Design review of a minibinder against a HEAT repeat domain-containing protein from Spiralia

Target sequence: MKLKRAQRREPSPENVRPSELPVRQALSLASQTEDIEVVLDLTRHPSPEVRQRALREMCPCRVKTDLSAFWQRVLEMKDDPEARVRQQVAHTLCDGAPNHMEHEVVEVLREFNRDADATVRRMVHKALVSYDRTGRWNVL

Starting binder sequence: MRIFKALNDPEAFEREKKKLTKYIIKKIEEEDYSDEELIDLFDGILMMKRMSRMKEPSPKFKKRFEEKVEKALEILK

This is the structural model for those sequences.
């Protein structure tokens, strides 16, 4: 375990939570980090571009630990005020949400089918058509 | 580009991926890109990471990979 106070090098990155970084630095961190806790903090960044990137960088193949905290956070983000973030929520759920979450996933997709954003509606319409035909929603 | 020619050679692909990724990050630090350009640059990096981890990428995925990486390269010109 690294001791942050003992390894002081640059004042800005090590003294600032990921969600408090300037957008450019937060995007770079999201692209390079392997730490799920950093990703989760980035999903709380005030910039929708950063929140979207944090989700987009997390695919099941990147994380070898328990993903339950990640999936719970994704479900919480369904109500994000920004359409680009909700677009990413829909994509992330359809790409890799576990089968035992079927009920929660399908409910979010049906909610998104009535979303104010046309792109969100189009994305989830494809998934819902697939789900109605085959029982699978992971078609994005 | 060398990254596209390396698709059938995993070791060459990893070398080209690392070089291009480092170059993209350097450019992001040095240049002033729009938010849309930054998104496309980071998507290029992400697609290279995804391609590196696939054993048998589908033709659809290969096409998407090529489109995303080429879009990033166009921004870097």
């Amino acid at each position: 375990m690294k001791l942050k106070r003992a390894q002081r090098r640059e004042p800005s990155p090590e003294n600032v939570r990921p969600s408090e970084l300037p957008v450019r630095q937060a995007l770079s961190l999201a692209s390079q980090t392997e730490d799920i806790e950093v990703v989760l903090d980035l999903t709380r960044h005030p910039s929708p571009e950063v929140r979207q990137r944090a989700l987009r960088e997390m695919c099941p193949c990147r994380v070898k630990t328990d993903l339950s905290a990640f999936w719970q956070r994704v479900l919480e983000m369904k109500d994000d005020p920004e359409a680009r973030v909700r677009q990413q929520v829909a994509h992330t759920l359809c790409d890799g949400a576990p089968n035992h979450m079927e009920h929660e996933v399908v409910e979010v997709l049906r909610e998104f089918n009535r979303d104010a954003d046309a792109t969100v509606r189009r994305m989830v319409h494809k998934a819902l058509v697939s789900y109605d035909r085959t029982g699978r929603w992971n078609v994005l | 580009m060398r990254i596209f020619k390396a698709l059938n050679d995993p070791e060459a692909f990893e070398r080209e991926k690392k070089k291009l990724t480092k170059y993209i990050i350097k450019k992001i630090e040095e240049e002033d890109y729009s938010d849309e350009e930054l998104i496309d640059l980071f998507d290029g990096i992400l697609m290279m990471k995804r391609m590196s981890r696939m054993k048998e990428p589908s033709p659809k995925f290969k096409k998407r990979f090529e489109e995303k990486v080429e879009k990033a390269l166009e921004i870097l010109k």

Nothing was measured in a laboratory: every structure and outcome here was a computed prediction.

1. The first variant carried Lys49→Leu in binder helix 3, and the predicted verdict was strongly destabilizing for binding. Lys49 had formed a salt bridge with target Glu57 and a hydrogen bond to the backbone of target Ser31. Leucine could supply neither, which probably explained why the binder could no longer be placed reliably.

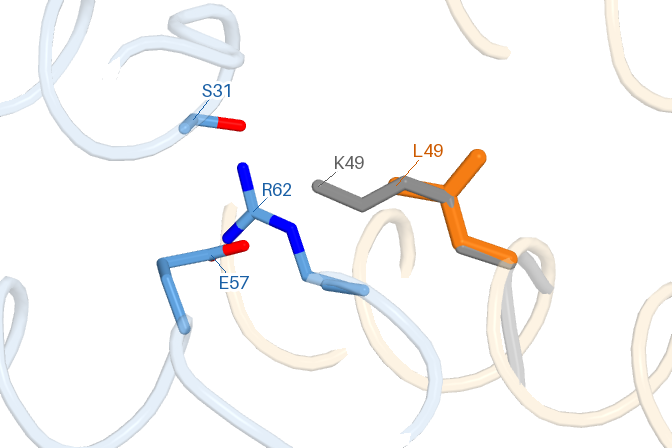
Lys49→Leu laid onto the earlier pose, with the old side chain gray, the new one orange, and target Ser31, Glu57 and Arg62 blue. Each close-up shows one of several predicted models, with close polar atoms joined by dashes; a bond that most other predictions lack is treated as absent in the text.

2. Lys49→Glu amounted to a large predicted setback. An acid might have suited target Arg62, which lay near the lysine, but no dependable complex emerged. Pairing with target Glu57 and Ser31 apparently mattered more than relieving that like charge.

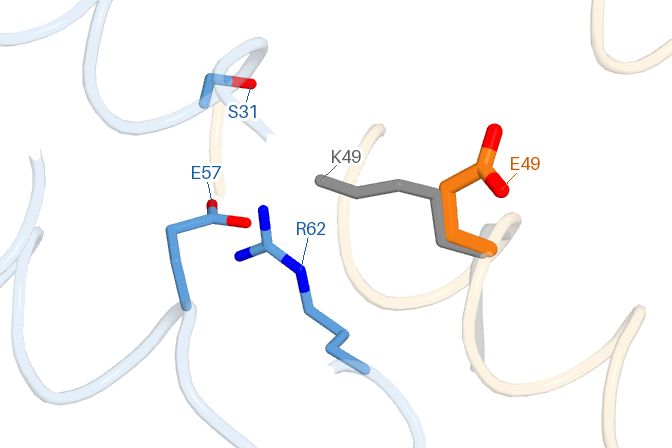
Lys49→Glu laid onto the earlier pose, with target Ser31, Glu57 and Arg62.

3. The consequence of Lys68→Leu, in binder helix 4, was stronger predicted binding. Lys68 had sat close to target Arg56, whereas leucine made no lasting contact, so the gain plausibly came from removing repulsion. Binder Ile39 also settled against target Glu49. This variant became the baseline.

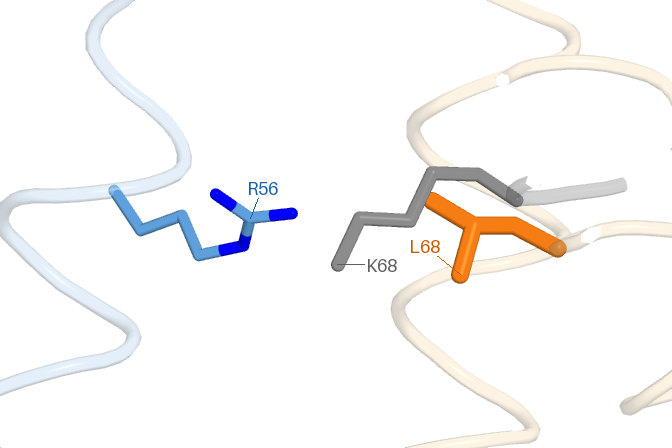
Lys68→Leu, with target Arg56.

4. With Leu38→Glu in binder helix 3, modelled binding deteriorated sharply relative to the baseline. Leu38 had rested against target Arg24 and Leu27, and the variant had no trustworthy docked arrangement. Despite the nearby arginine, the site seemed to need nonpolar packing.

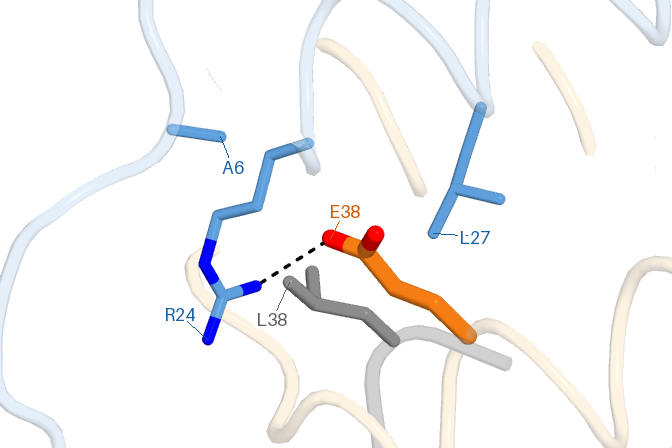
Leu38→Glu, with target Ala6, Arg24 and Leu27.

5. What Leu38→Val did was boost predicted binding, and it was carried forward. The smaller side chain kept contact with target Arg24 but not Leu27. Binder Ile25 now met target Gln32, and a backbone hydrogen bond to target Arg24 passed from binder Ile28 to binder Tyr33, suggesting that the binder had reseated a little.

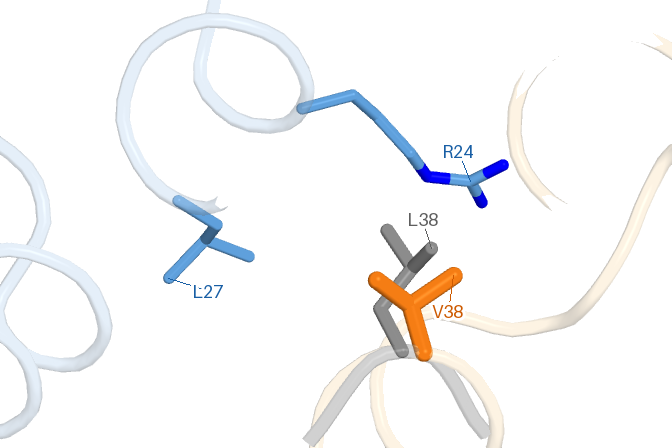
Leu38→Val, with target Arg24 and Leu27.

6. After Ile25→Tyr in binder helix 2, computed affinity stayed about level with the baseline. Tyrosine kept the packing against target Gln32 and added a hydrogen bond to target Ser31. The extra bond brought no evident benefit, and the mutation was not kept.

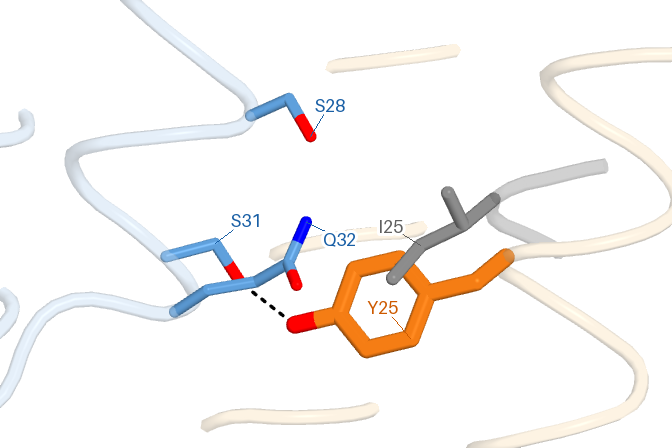
Ile25→Tyr, with target Ser28, Ser31 and Gln32.

7. The verdict on Phe42→Ile, in binder helix 3, was severe destabilization of predicted binding. The ring had lain across target Leu27, Ser28 and Ser31, and with isoleucine the binder's position became uncertain. A side chain that branches next to the backbone may have fitted this patch poorly.

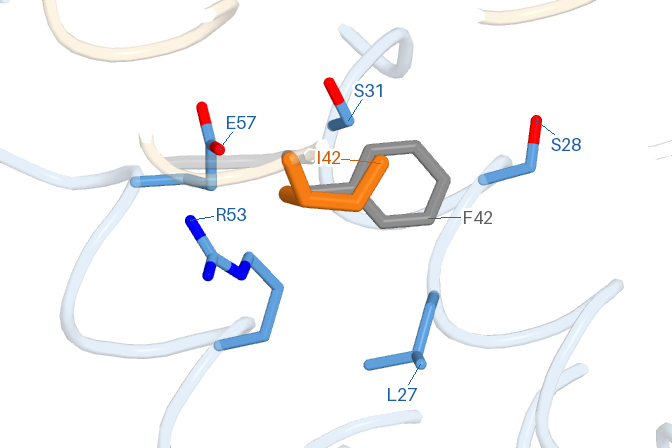
Phe42→Ile laid onto the earlier pose, with target Leu27, Ser28, Ser31, Arg53 and Glu57.

8. Phe42→Thr was a major setback in the prediction, leaving no credible bound structure. Threonine shared isoleucine's early branching and was also smaller and polar, so it probably could not replace the ring's cover over target Leu27.

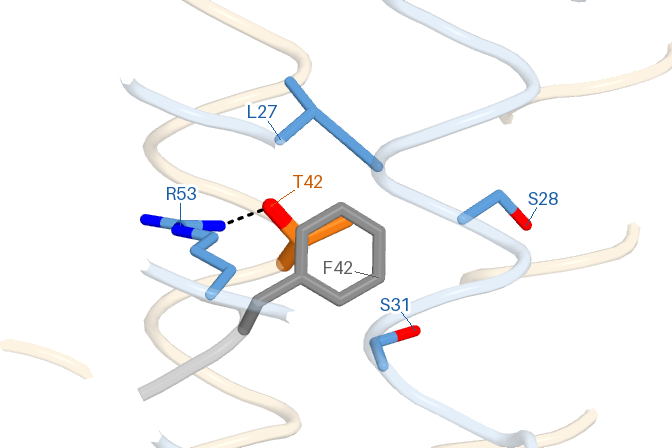
Phe42→Thr, with target Leu27, Ser28, Ser31 and Arg53.

9. Leu46→Glu, in binder helix 3, resulted in greatly weakened predicted binding. Leu46 had leaned on target Arg56 and Glu57, and the variant could not be docked with confidence. Glutamate likely gave up that packing while bringing a negative charge beside target Glu57.

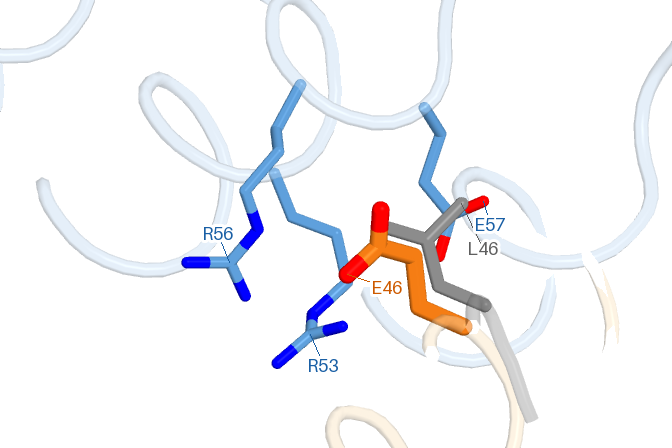
Leu46→Glu, with target Arg53, Arg56 and Glu57.

10. With Lys55→Pro, modelled binding persisted essentially unchanged. Neither residue engaged the target consistently from this binder loop, which may be why losing a charge and stiffening the backbone mattered little. The baseline kept lysine.

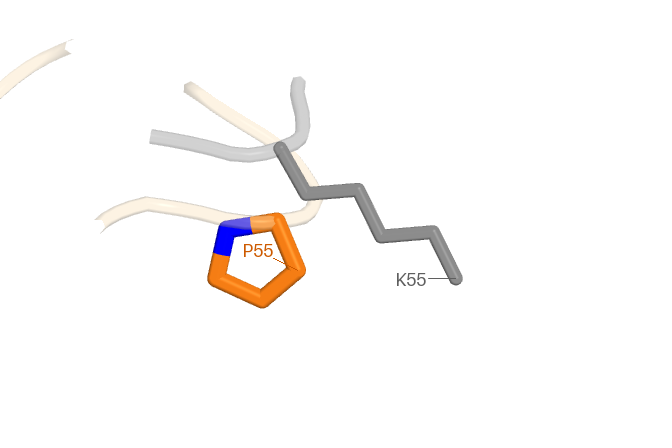
Lys55→Pro, with no target residue near enough to draw.

11. Phe42→Met reduced expected binding by a wide margin. Methionine still reached target Leu27 and Ser28 but lost the ring's contact with target Ser31. That loss, or the cost of ordering a flexible chain, could have been responsible.

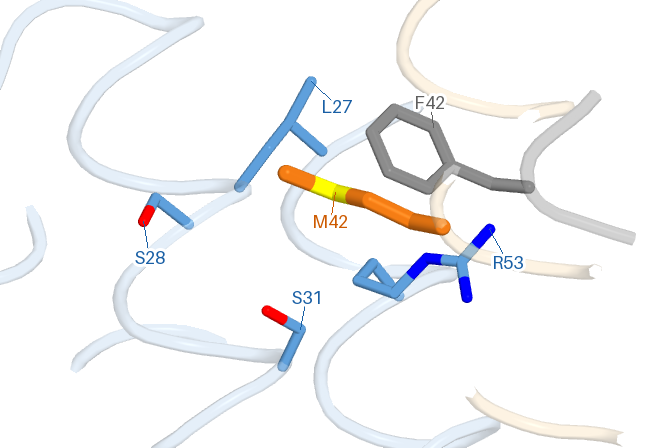
Phe42→Met, with target Leu27, Ser28, Ser31 and Arg53.

12. After Ile39→Leu in binder helix 3, computed affinity was greatly diminished versus the baseline. The backbone hydrogen bond to target Arg53 survived, while packing moved from target Glu49 to Leu27. Side-chain shape seemed important, although this small change in contacts did not explain so large a drop.

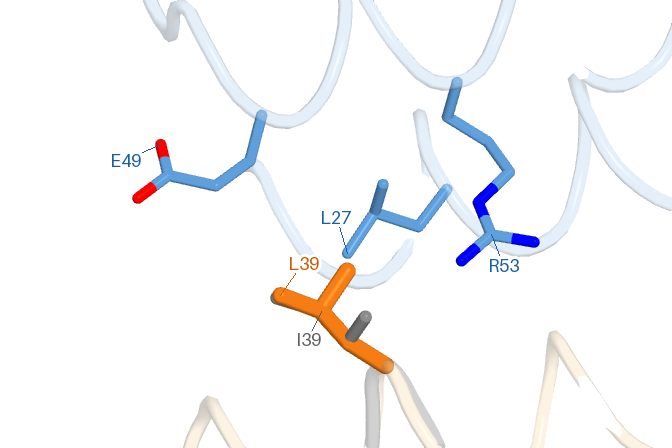
Ile39→Leu, the old binder laid onto the new pose, with target Leu27, Glu49 and Arg53.

13. The variant Phe42→Leu was judged stabilizing for predicted binding and became the baseline. Leucine let go of target Ser28 but held target Leu27 and Ser31. Unlike methionine it reached target Ser31, and unlike isoleucine and threonine it branched farther from the backbone, which plausibly gave a better fit.

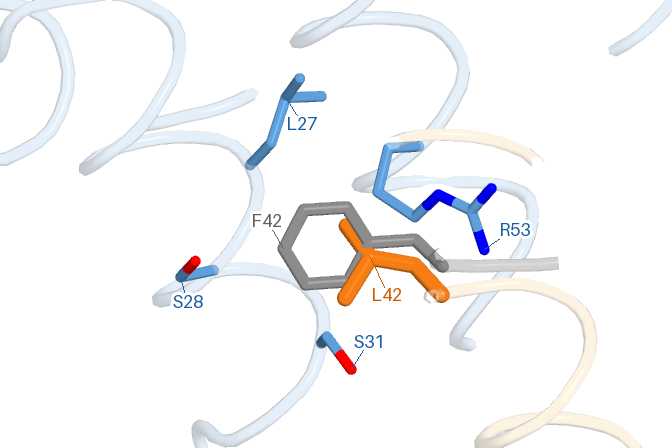
Phe42→Leu, with target Leu27, Ser28, Ser31 and Arg53.

14. Asp43→Glu, in binder helix 3, came out as a large predicted setback. Both acids formed salt bridges with target Arg53 and Arg56, but binder Ile39 lost its backbone hydrogen bond to target Arg53. The extra methylene may have disturbed the arginine's position even though the charge was conserved.

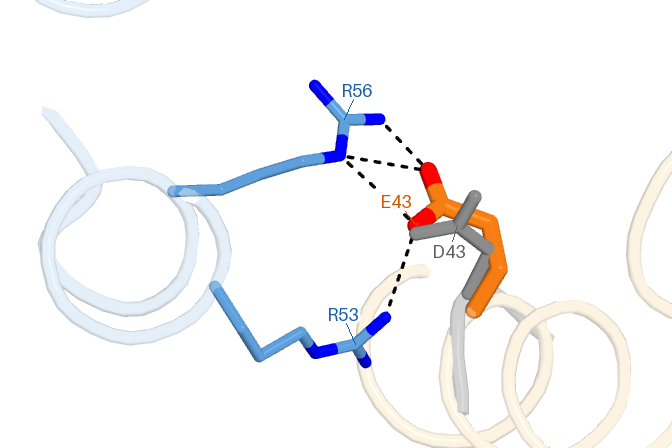
Asp43→Glu, with target Arg53 and Arg56.

15. The consequence of Ile25→Tyr on the current baseline was strengthened predicted binding, and it was kept. Tyrosine again touched target Gln32 and hydrogen-bonded to target Ser31, but now also packed against that serine, while binder Ile39 gained contact with target Leu27. Only Phe42→Leu separated this design from variant 6, so the smaller residue at binder position 42 may have let the tyrosine settle closer.

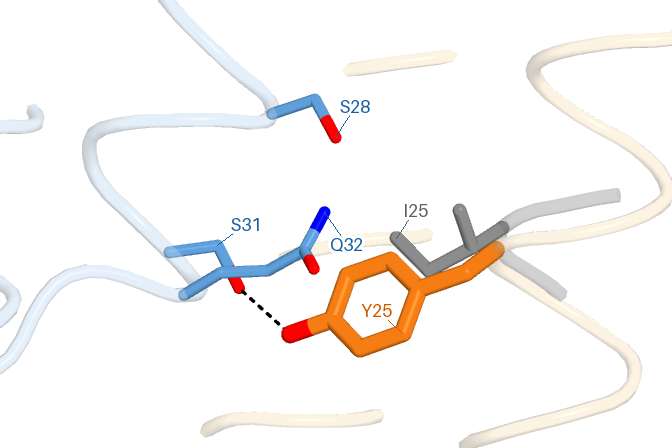
Ile25→Tyr, with target Ser28, Ser31 and Gln32.

16. With Leu42→Tyr, modelled binding deteriorated relative to the baseline. The ring added target Ser28 to its contacts, binder Asp35 gained a salt bridge with target Arg24, and binder Leu46 met target Glu57. However, binder Tyr25 stopped packing against target Ser31, binder Val38 left target Leu27, and binder Glu31 lost its backbone hydrogen bond to target Arg24. The added bulk appeared to shift the interface at a net cost.

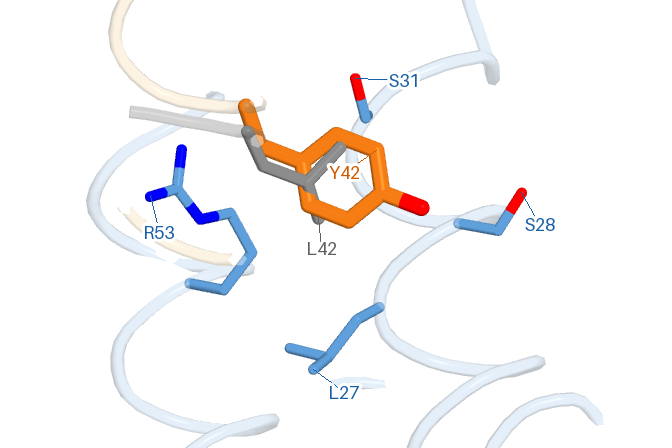
Leu42→Tyr, with target Leu27, Ser28, Ser31 and Arg53.

17. What Asp43→His did was cut predicted binding drastically, leaving no well-defined complex. Bulkier and lacking a negative charge, histidine presumably could not replace the salt bridges to target Arg53 and Arg56.

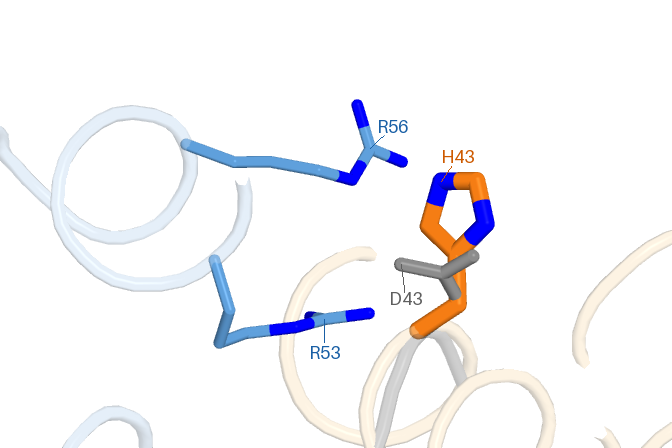
Asp43→His laid onto the earlier pose, with target Arg53 and Arg56.

18. After Glu31→Asp in a binder loop, the baseline's computed affinity was roughly retained. Both residues hydrogen-bonded to target Arg24 through the backbone, so side-chain length probably mattered little. The mutation was not adopted.

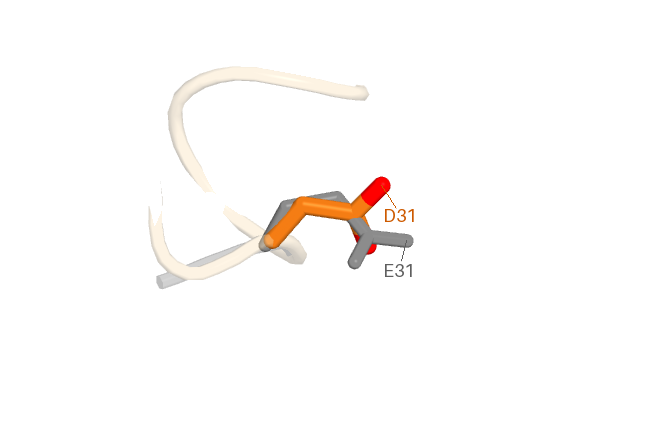
Glu31→Asp, with no target residue near enough to draw.

The best design was variant 15, which combined Ile25→Tyr, Leu38→Val, Phe42→Leu and Lys68→Leu. Its interface was modelled with confidence, and its predicted binding was far better than that of the start.

Final binder sequence: MRIFKALNDPEAFEREKKKLTKYIYKKIEEEDYSDEEVIDLLDGILMMKRMSRMKEPSPKFKKRFEELVEKALEILK

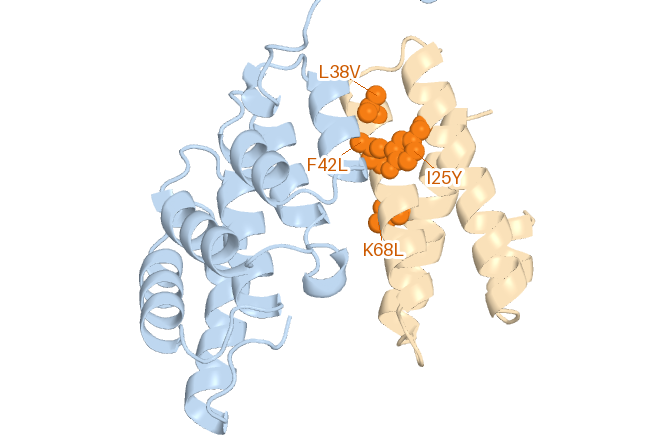
The final complex, with the target pale blue, the binder pale orange and side chains that differ from the start as orange spheres.

The predictions favored an interface carried by binder helix 3, with two charged anchors: a short acid, Asp43, for target Arg53 and Arg56, and Lys49 for target Glu57 and the backbone of target Ser31. Around these they favored nonpolar binder residues of particular shapes: Val38, Ile39 and Leu42 around target Leu27, and Leu46 against target Arg56. Binder Tyr25 helped at target Ser31 and Gln32 once binder Leu42 was present, and binder Ile28, Glu31 and Tyr33 held target Arg24 through backbone hydrogen bonds.

On the binder, the predictions disfavored acids at positions 38, 46 and 49, leucine at 39 or 49, glutamate or histidine at 43, and a positive charge at 68 beside target Arg56. At binder position 42 they preferred leucine to either aromatic residue tried, and strongly disfavored isoleucine, threonine and methionine.